# Designing an antibody Fv against an Enterococcus transcriptional regulator

The target is a transcriptional regulator from Enterococcus, possibly a single domain of it: MGSSNQSQLSSEQYLIAFMERMNRKELSFEDCLFLFKKEEERKTFYSQMNDFSLLRRIDRPIGGKNKIYFVLRKK

The starting Fv, numbered sequentially along each chain: VH: DVKLVESGGGLVKLGGSLKLSCAASGFTLSDYETSWVRQTPEKRLELVATIYATESFTYHPDTMKGRFTISRDNAKNTLYLQMSSLKSEDTALYYCARFPTSKDPDTSYWGQGTTLTVSS VL: DVVMTQTPLSLPVSLGDPASISCRSSQSLLDNGGYAEFHWYLQKPGQSPKLLIYKISNRASGVPDKFSGSGSGTDFTLKISRVEAEDQGVYFCSQFGVVYLTFGGGTKLEIK

The predicted pose of the binder on its target:
């Protein structure tokens, strides 16, 4: 368990902070794996990615392969 | 011209509270990640808090133990740091700052700082 | 937590001589997708810190080419080819991860 003082970010918030820092409008699934290299980070990401409230998944067929991306939801 | 001007520092007793302000000009505060950084009497620099442009979520290092709250008033283009339960180790010069990002990679902006002194 | 350790803490240098400052991180900065957010700042007397070198080796706006940065992983170096009086101050290294920002303890450069 992390600190209770709001110093911890969820996987979603961490990805959004990275996107903002890097001026990115989207992240590929591979980008997320680079950011979450540790096994526990990946397990957490996998468990949360279908419940993101600020990011949404986009699937793109590229070269006959399905590529997964995440973008900020429009509000 | 980007400019950051801190204010609101002063002398406060142990356990007291104080709210610092940082007036920003030359950019829209809500478009950028911005932070409070303090410089201790030993001249060490420590991150105190960050507020992000996206969804205004915030980050505080574990060492701040939830006693400090960063916030932003977009209408006034002003960043705040609400501090409570002040301890002697909180005595420092407090800067607001905007750090390099890929949008502006070659520049940082710091105010001149405002001093908090915590007395027993 | 990533700890940044600078050496030396005090660096007296003769006018015109080169200077070198070392910084070591407690964790590799390459682990975040090979991207490194390592920066150097200079705080001149009576001033706020100013960005000197960003992303290890890139000079910030207006910084002369006598300043050069290098390193990777855990070991980083700032070099000044010819020290002048206006180079005096405290040099800070920093790591700027996605959410963590930590600074080294500083190196005070003085003309002796």
């Amino acid at each position: 368990m992390g600190s209770s003082n709001q110093s911890q970010l969820s996987s979603e918030q961490y990805l959004i902070a990275f996107m903002e820092r890097m001026n990115r409008k989207e992240l590929s699934f591979e980008d997320c794996l680079f950011l979450f290299k540790k096994e526990e980070e990946r397990k957490t990401f996998y468990s949360q990615m279908n419940d993101f409230s600020l990011l949404r998944r986009i699937d793109r067929p590229i070269g006959g392969k399905n590529k997964i991306y995440f973008v900020l939801r429009k509000k | 011209d980007v400019k950051l001007v801190e204010s609101g520092g002063g002398l406060v007793k142990l356990g007291g509270s104080l709210k610092l302000s940082c007036a920003a000009s030359g950019f829209t505060l809500s478009d950028y990640e911005t932070s409070w950084v303090r410089q201790t009497p030993e001249k060490r620099l420590e991150l105190v808090a960050t507020i992000y442009a996206t969804e205004s979520f915030t980050y505080h290092p574990d060492t701040m133990k939830g006693r400090f709250t960063i916030s932003r008033d977009n209408a006034k283009n002003t960043l705040y740091l609400q501090m409570s339960s002040l301890k002697s180790e909180d005595t420092a010069l407090y800067y607001c700052a905007r750090f390099p990002t890929s949008k502006d990679p070659d520049t940082s902006y710091w105010g001149q700082g405002t001093t908090l002194t915590v007395s027993s | 937590d990533v700890v940044m350790t600078q050496t030396p803490l005090s660096l007296p240098v003769s006018l015109g001589d080169p200077a070198s400052i070392s910084c070591r991180s407690s964790q590799s900065l390459l682990d975040n997708g090979g991207y490194a957010e390592f920066h150097w700042y200079l705080q001149k007397p009576g001033q706020s810190p100013k960005l000197l070198i960003y992303k290890i080796s890139n000079r910030a706006s207006g910084v002369p080419d006598k300043f050069s940065g290098s390193g990777s992983g855990t070991d980083f170096t700032l070099k000044i080819s010819r020290v002048e009086a206006e180079d005096q101050g405290v040099y800070f290294c920093s790591q700027f991860g996605v959410v963590y920002l930590t600074f080294g303890g500083g190196t005070k450069l003085e003309i002796k």

Every structure and binding outcome here is a computational prediction, not a measurement.

## The heavy-chain loops

Compare the heavy Ala53Gly candidate with the template, the best design so far: which is predicted to bind more tightly? The template, by a wide margin. Heavy Ala53, in CDR-H2, hydrogen-bonds through its backbone to target Glu20, whereas the glycine candidate cannot be placed reliably on the target. Glycine could make the same bond, so its extra flexibility may be unsettling the loop.

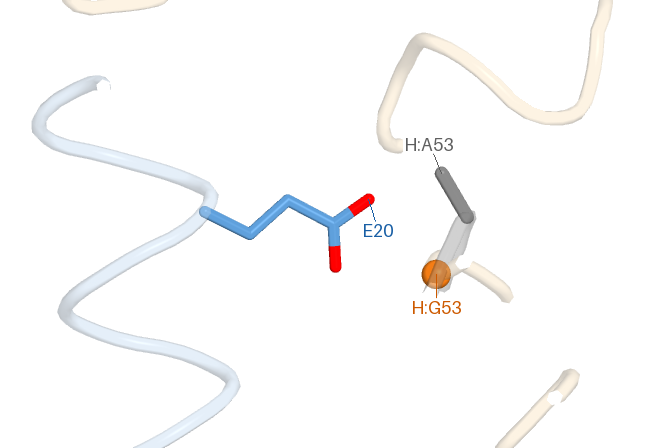
Heavy Ala53Gly laid onto the earlier pose beside target Glu20, with the old side chain gray, the new one orange and target residues blue. In every panel, a dashed line is a polar contact in that particular model; the discussion ignores those that don't recur across predictions.

With heavy Lys103Arg, is the Fv expected to hold onto the target as well as before? Yes, and even better. Both lysine and arginine lie against target Asn23 from this CDR-H3 position, so no new partner explains the gain. Arginine keeps the length and positive charge, and its flat guanidinium group may sit better against the asparagine amide. This candidate becomes the template.

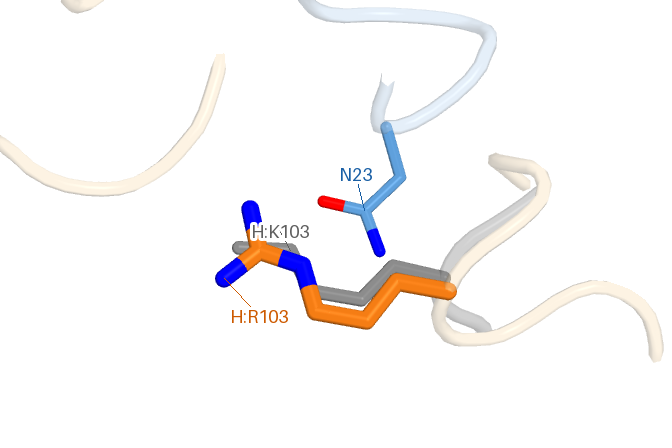
Heavy Lys103Arg with target Asn23.

In what direction, if any, would heavy Arg103Val move predicted binding? Downward. Valine still touches target Asn23, as arginine does. It is short, branched and uncharged, however, and probably suits this polar neighbour less well. Arginine stays.

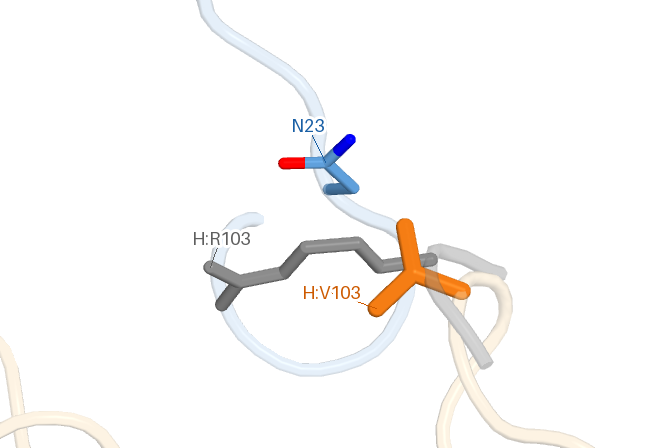
Heavy Arg103Val with target Asn23.

Would the models prefer heavy Phe57Thr over the template for engaging the target? No, the template binds far better in the prediction. The ring of heavy Phe57, in CDR-H2, spreads across target Leu9, Gln13, Ile16 and Ala17. Threonine reaches only Gln13, and heavy Tyr59 also loses touch with target Gln8. A small polar side chain apparently leaves too much of this mostly hydrophobic patch uncovered.

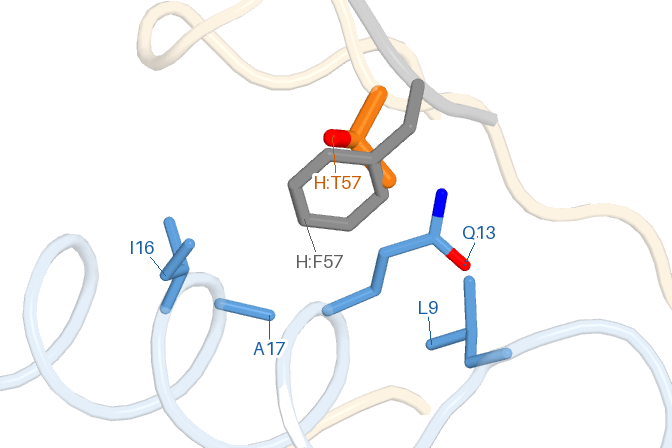
Heavy Phe57Thr with target Leu9, Gln13, Ile16 and Ala17.

## Around CDR-H3

Between the template and heavy Ser102Ile/light Phe96Tyr, which has the tighter modelled binding? The template does. Heavy Ser102 rests on target Met22 and forms a backbone-to-backbone hydrogen bond with target Arg21. Isoleucine touches Met22 and Asn23 but loses that bond. In CDR-L3, tyrosine lies against target Arg21 just as phenylalanine does.

Elsewhere, light Val98 loses its backbone bond to target Arg21. The candidate gains a salt bridge from light Glu37 to that arginine, a hydrogen bond from heavy Arg103 to target Asn23, and contact between light Val99 and target Leu9. The lost backbone bonds may outweigh these gains, but neither change can be blamed individually.

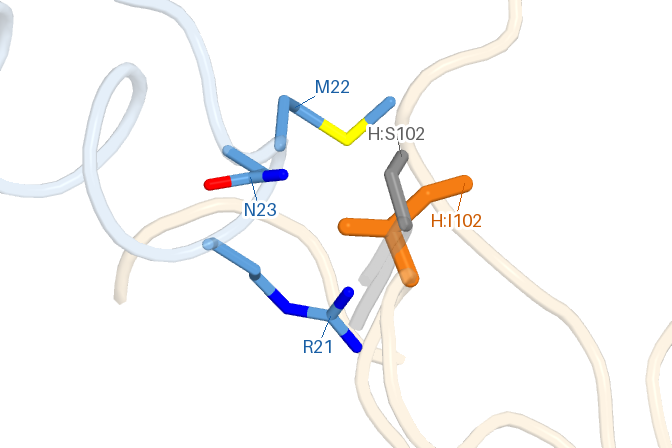
Heavy Ser102Ile with target Arg21, Met22 and Asn23.

Does heavy Arg103Asp keep the predicted hold on the target? No, it holds on less well. Aspartate preserves the contact with target Asn23 and even adds a hydrogen bond, so the contacts alone do not explain the decline. Like valine, it lacks arginine's reach and positive charge, and either might matter. An extra hydrogen bond need not pay for the cost of stripping water from a carboxylate.

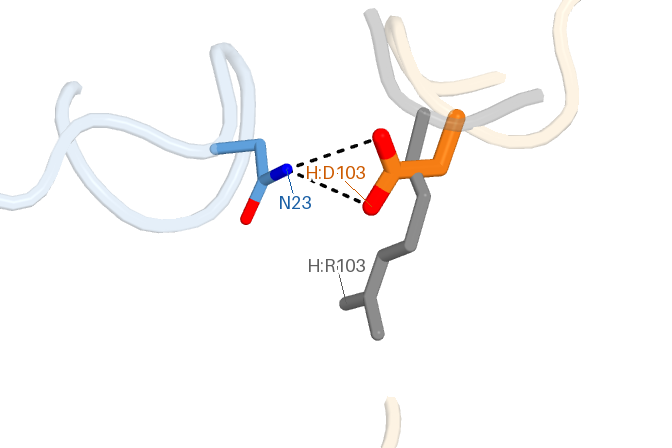
Heavy Arg103Asp with target Asn23.

Which way, if at all, does heavy Thr101Tyr shift computed binding? It shifts down. Threonine lies against target Arg21. Tyrosine keeps that contact, extends to target Glu20 and hydrogen-bonds to its backbone, while light Val99 gains contact with target Leu9. However, heavy Arg103 comes away from target Asn23, suggesting that CDR-H3 accommodates the large ring at a neighbour's expense.

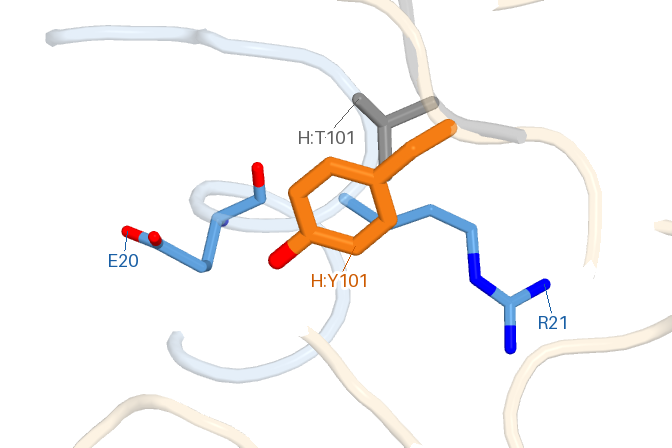
Heavy Thr101Tyr with target Glu20 and Arg21.

## Near the target's N-terminus

Would heavy Glu55Asn/light Tyr100Leu be favored over the template? Yes, it is predicted to bind better. In CDR-H2, asparagine keeps glutamate's contact with target Leu54 but gives up a salt bridge to target Lys75. In CDR-L3, light Tyr100 touches target Asn5 and hydrogen-bonds to the backbone of target Ser3 and Asn5, whereas leucine finds no consistent partner.

These losses do not explain an improvement. Exposed salt bridges and bonds to a chain end are often worth little, which may make them cheap to surrender. The credit cannot be divided between the changes, and both enter the template.

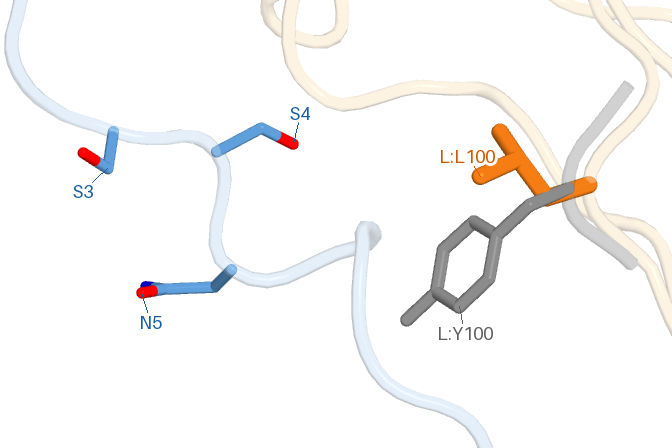
Light Tyr100Leu with target Ser3, Ser4 and Asn5.

Set light Val99Leu beside the template: which is expected to bind more tightly? The template, by far. This CDR-L3 valine only grazes target Leu9, Tyr14 and Ala17. Leucine presses more fully against Leu9 and Tyr14, but the Fv shifts on the target. What looks like spare room may be too small for leucine without disturbing the wider fit.

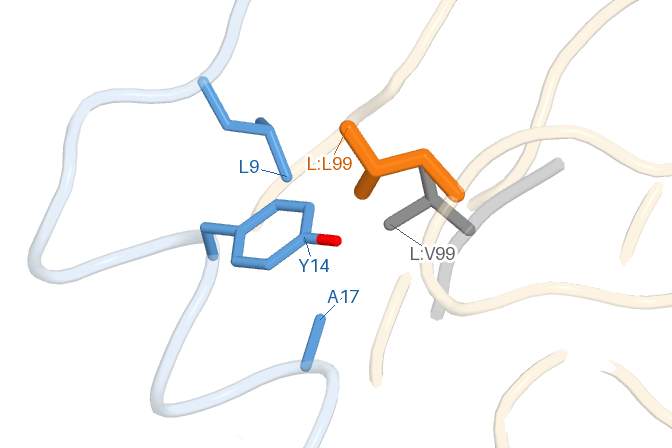
Light Val99Leu with target Leu9, Tyr14 and Ala17.

Is the modelled grip as good after heavy Tyr59Asn? No, it is much weaker. Both side chains touch target Leu9 from CDR-H2, but a small amide is probably a poor substitute for an aromatic ring against leucine. Light Val98 also loses target Ala17. New hydrogen bonds, from light Tyr35 to target Asp31 and from the light Val99 backbone to target Arg21, do not compensate, nor does heavy Asp62 reaching target Ser3.

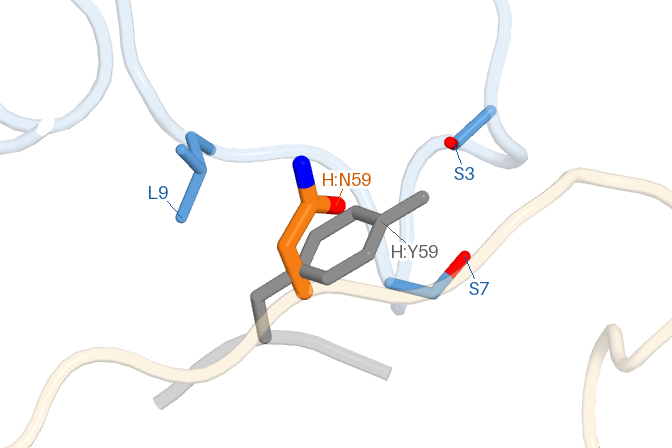
Heavy Tyr59Asn with target Ser3, Ser7 and Leu9.

## CDR-L1 and the heavy-chain loops

In what direction, if any, would heavy Arg103Ile/light Gly33Arg take predicted binding? Sharply downward. Isoleucine retains the contact with target Asn23. Light Gly33, in CDR-L1, brushes target Phe34, Leu35 and Lys37, while arginine makes no lasting contact there. Isoleucine may share valine's shortcomings at heavy 103, and a bulky positive group may be unwelcome near target Lys37. Because the changes come together, their effects cannot be separated.

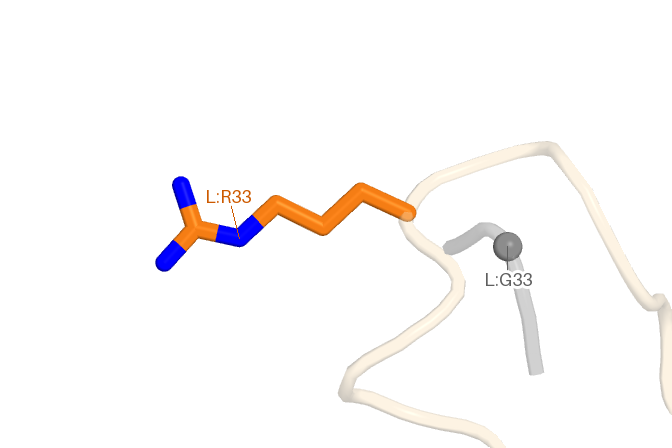
Light Gly33Arg, with the old binder laid onto the new pose and no target residue close enough to draw.

Would the predictions choose heavy Thr54Ala over the template? No, they strongly favor the template. This CDR-H2 threonine rests on target Ile16 and hydrogen-bonds to target Glu20 through both backbone and side chain. Alanine keeps only the backbone bond. Threonine seems well matched to the spot, offering a methyl group to the isoleucine and a hydroxyl to the glutamate.

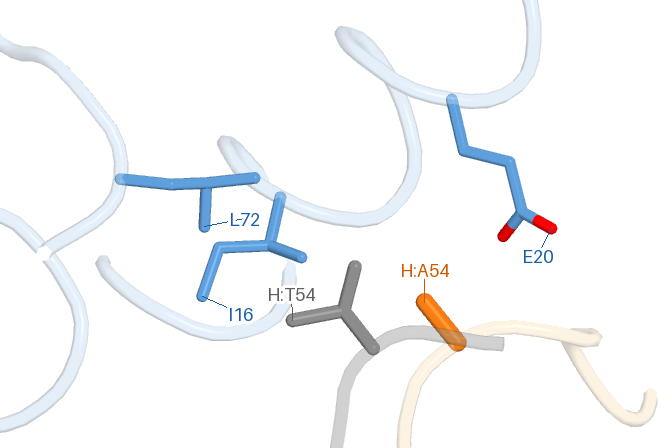
Heavy Thr54Ala with target Ile16, Glu20 and Leu72.

## The tip of CDR-L3

Compare light Val98Ala with the template: which binds more tightly in the models? The template does, and by a lot. Valine nestles against target Tyr14, Ala17 and Phe18, whereas alanine is left with a backbone hydrogen bond to Tyr14. The Fv moves: heavy Phe57 leaves target Leu9 and Ala17 for Leu54, and light Tyr35 meets and hydrogen-bonds to target Asp31. Valine's branched side chain probably helps set the position of the whole Fv.

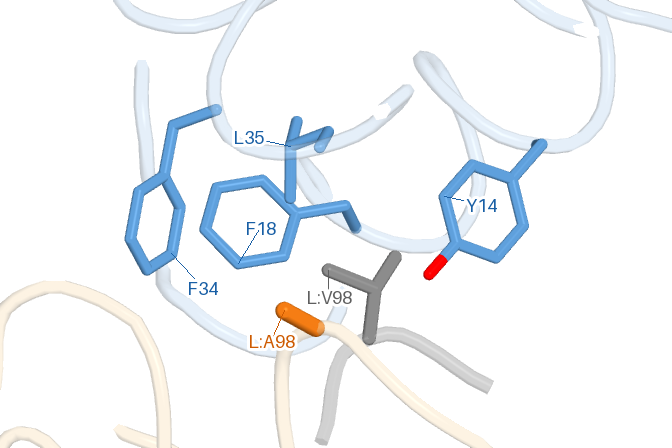
Light Val98Ala, with the old binder laid onto the new pose, beside target Tyr14, Phe18, Phe34 and Leu35.

Is light Val98Pro predicted to hold on as well as the template? No, it holds on far less well. Proline keeps target Tyr14 and Phe18 but trades Ala17 for Leu35. As with alanine, heavy Phe57 leaves target Leu9 and Ala17 for Leu54, and light Tyr35 bonds to target Asp31. Heavy Tyr59 also moves from target Leu9 to Ser7. Both replacements are nonpolar, so the site appears to need valine's shape as well as its hydrophobicity.

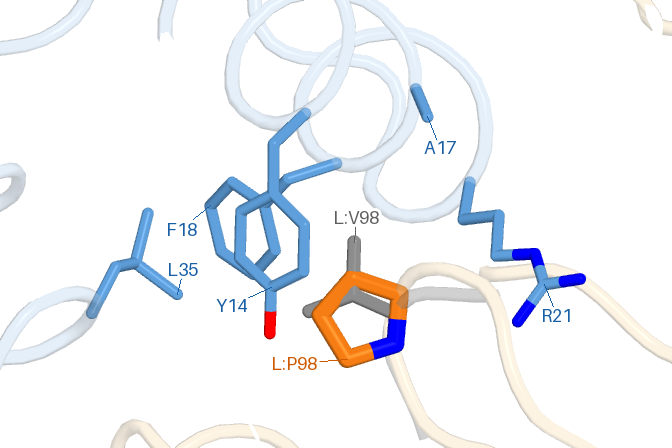
Light Val98Pro with target Tyr14, Ala17, Phe18, Arg21 and Leu35.

Which way, if at all, would light Gly97Tyr move expected binding? Upward. Glycine's backbone hydrogen bond to target Arg21 disappears, and tyrosine only skims target Tyr14, Phe34, Leu35 and Lys37. Meanwhile, heavy Ser102 gains a hydrogen bond to the backbone of target Arg21, and light Tyr35 exchanges target Leu35 for Met22. The benefit may come from this adjustment or from a less flexible loop, more than from the ring's own contacts. The change is kept.

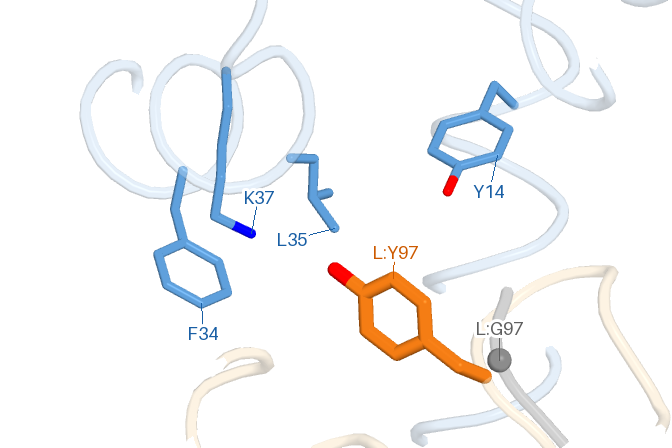
Light Gly97Tyr with target Tyr14, Phe34, Leu35 and Lys37.

## What this target wants

The best design carries heavy Glu55Asn/Lys103Arg and light Gly97Tyr/Tyr100Leu. It has a confidently modelled interface and is predicted to bind far better than the starting Fv.

Its sequence is: VH: DVKLVESGGGLVKLGGSLKLSCAASGFTLSDYETSWVRQTPEKRLELVATIYATNSFTYHPDTMKGRFTISRDNAKNTLYLQMSSLKSEDTALYYCARFPTSRDPDTSYWGQGTTLTVSS VL: DVVMTQTPLSLPVSLGDPASISCRSSQSLLDNGGYAEFHWYLQKPGQSPKLLIYKISNRASGVPDKFSGSGSGTDFTLKISRVEAEDQGVYFCSQFYVVLLTFGGGTKLEIK

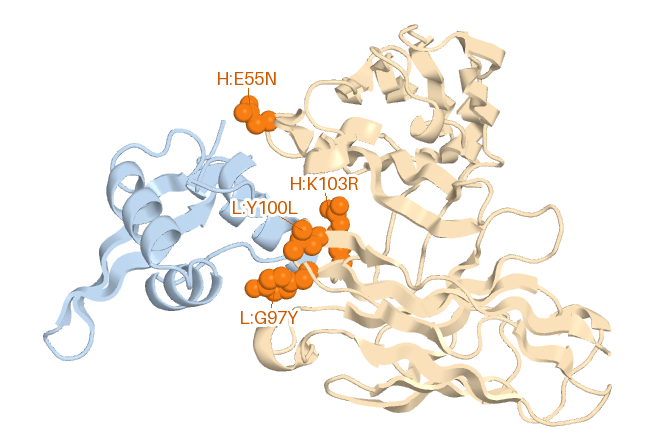
The final complex, with the target pale blue, the binder pale orange and side chains that differ from the start as orange spheres.

The predictions favor close hydrophobic cover of the target's surface from Leu9 to Phe18. That means aromatic rings at heavy 57 and 59, and compact valines at light 98 and 99.

They also favor polar partners for target Glu20 and Arg21. Heavy Ala53 and Thr54 bond to the glutamate, while heavy Glu33 and light Glu37 form salt bridges with the arginine, and heavy Pro100 and Ser102 hydrogen-bond to it. Beside target Asn23, arginine is the best residue tried at heavy 103. Tyrosine is preferred to glycine at light 97, and heavy Asn55 and light Leu100 are supported as a pair.

The models argue against glycine at heavy 53, alanine at heavy 54, small polar replacements for the CDR-H2 rings, short side chains at heavy 103, extra bulk at heavy 101 or light 99, and alanine or proline at light 98. On this target, a new contact is not expected to help if it displaces those already holding the Fv in place.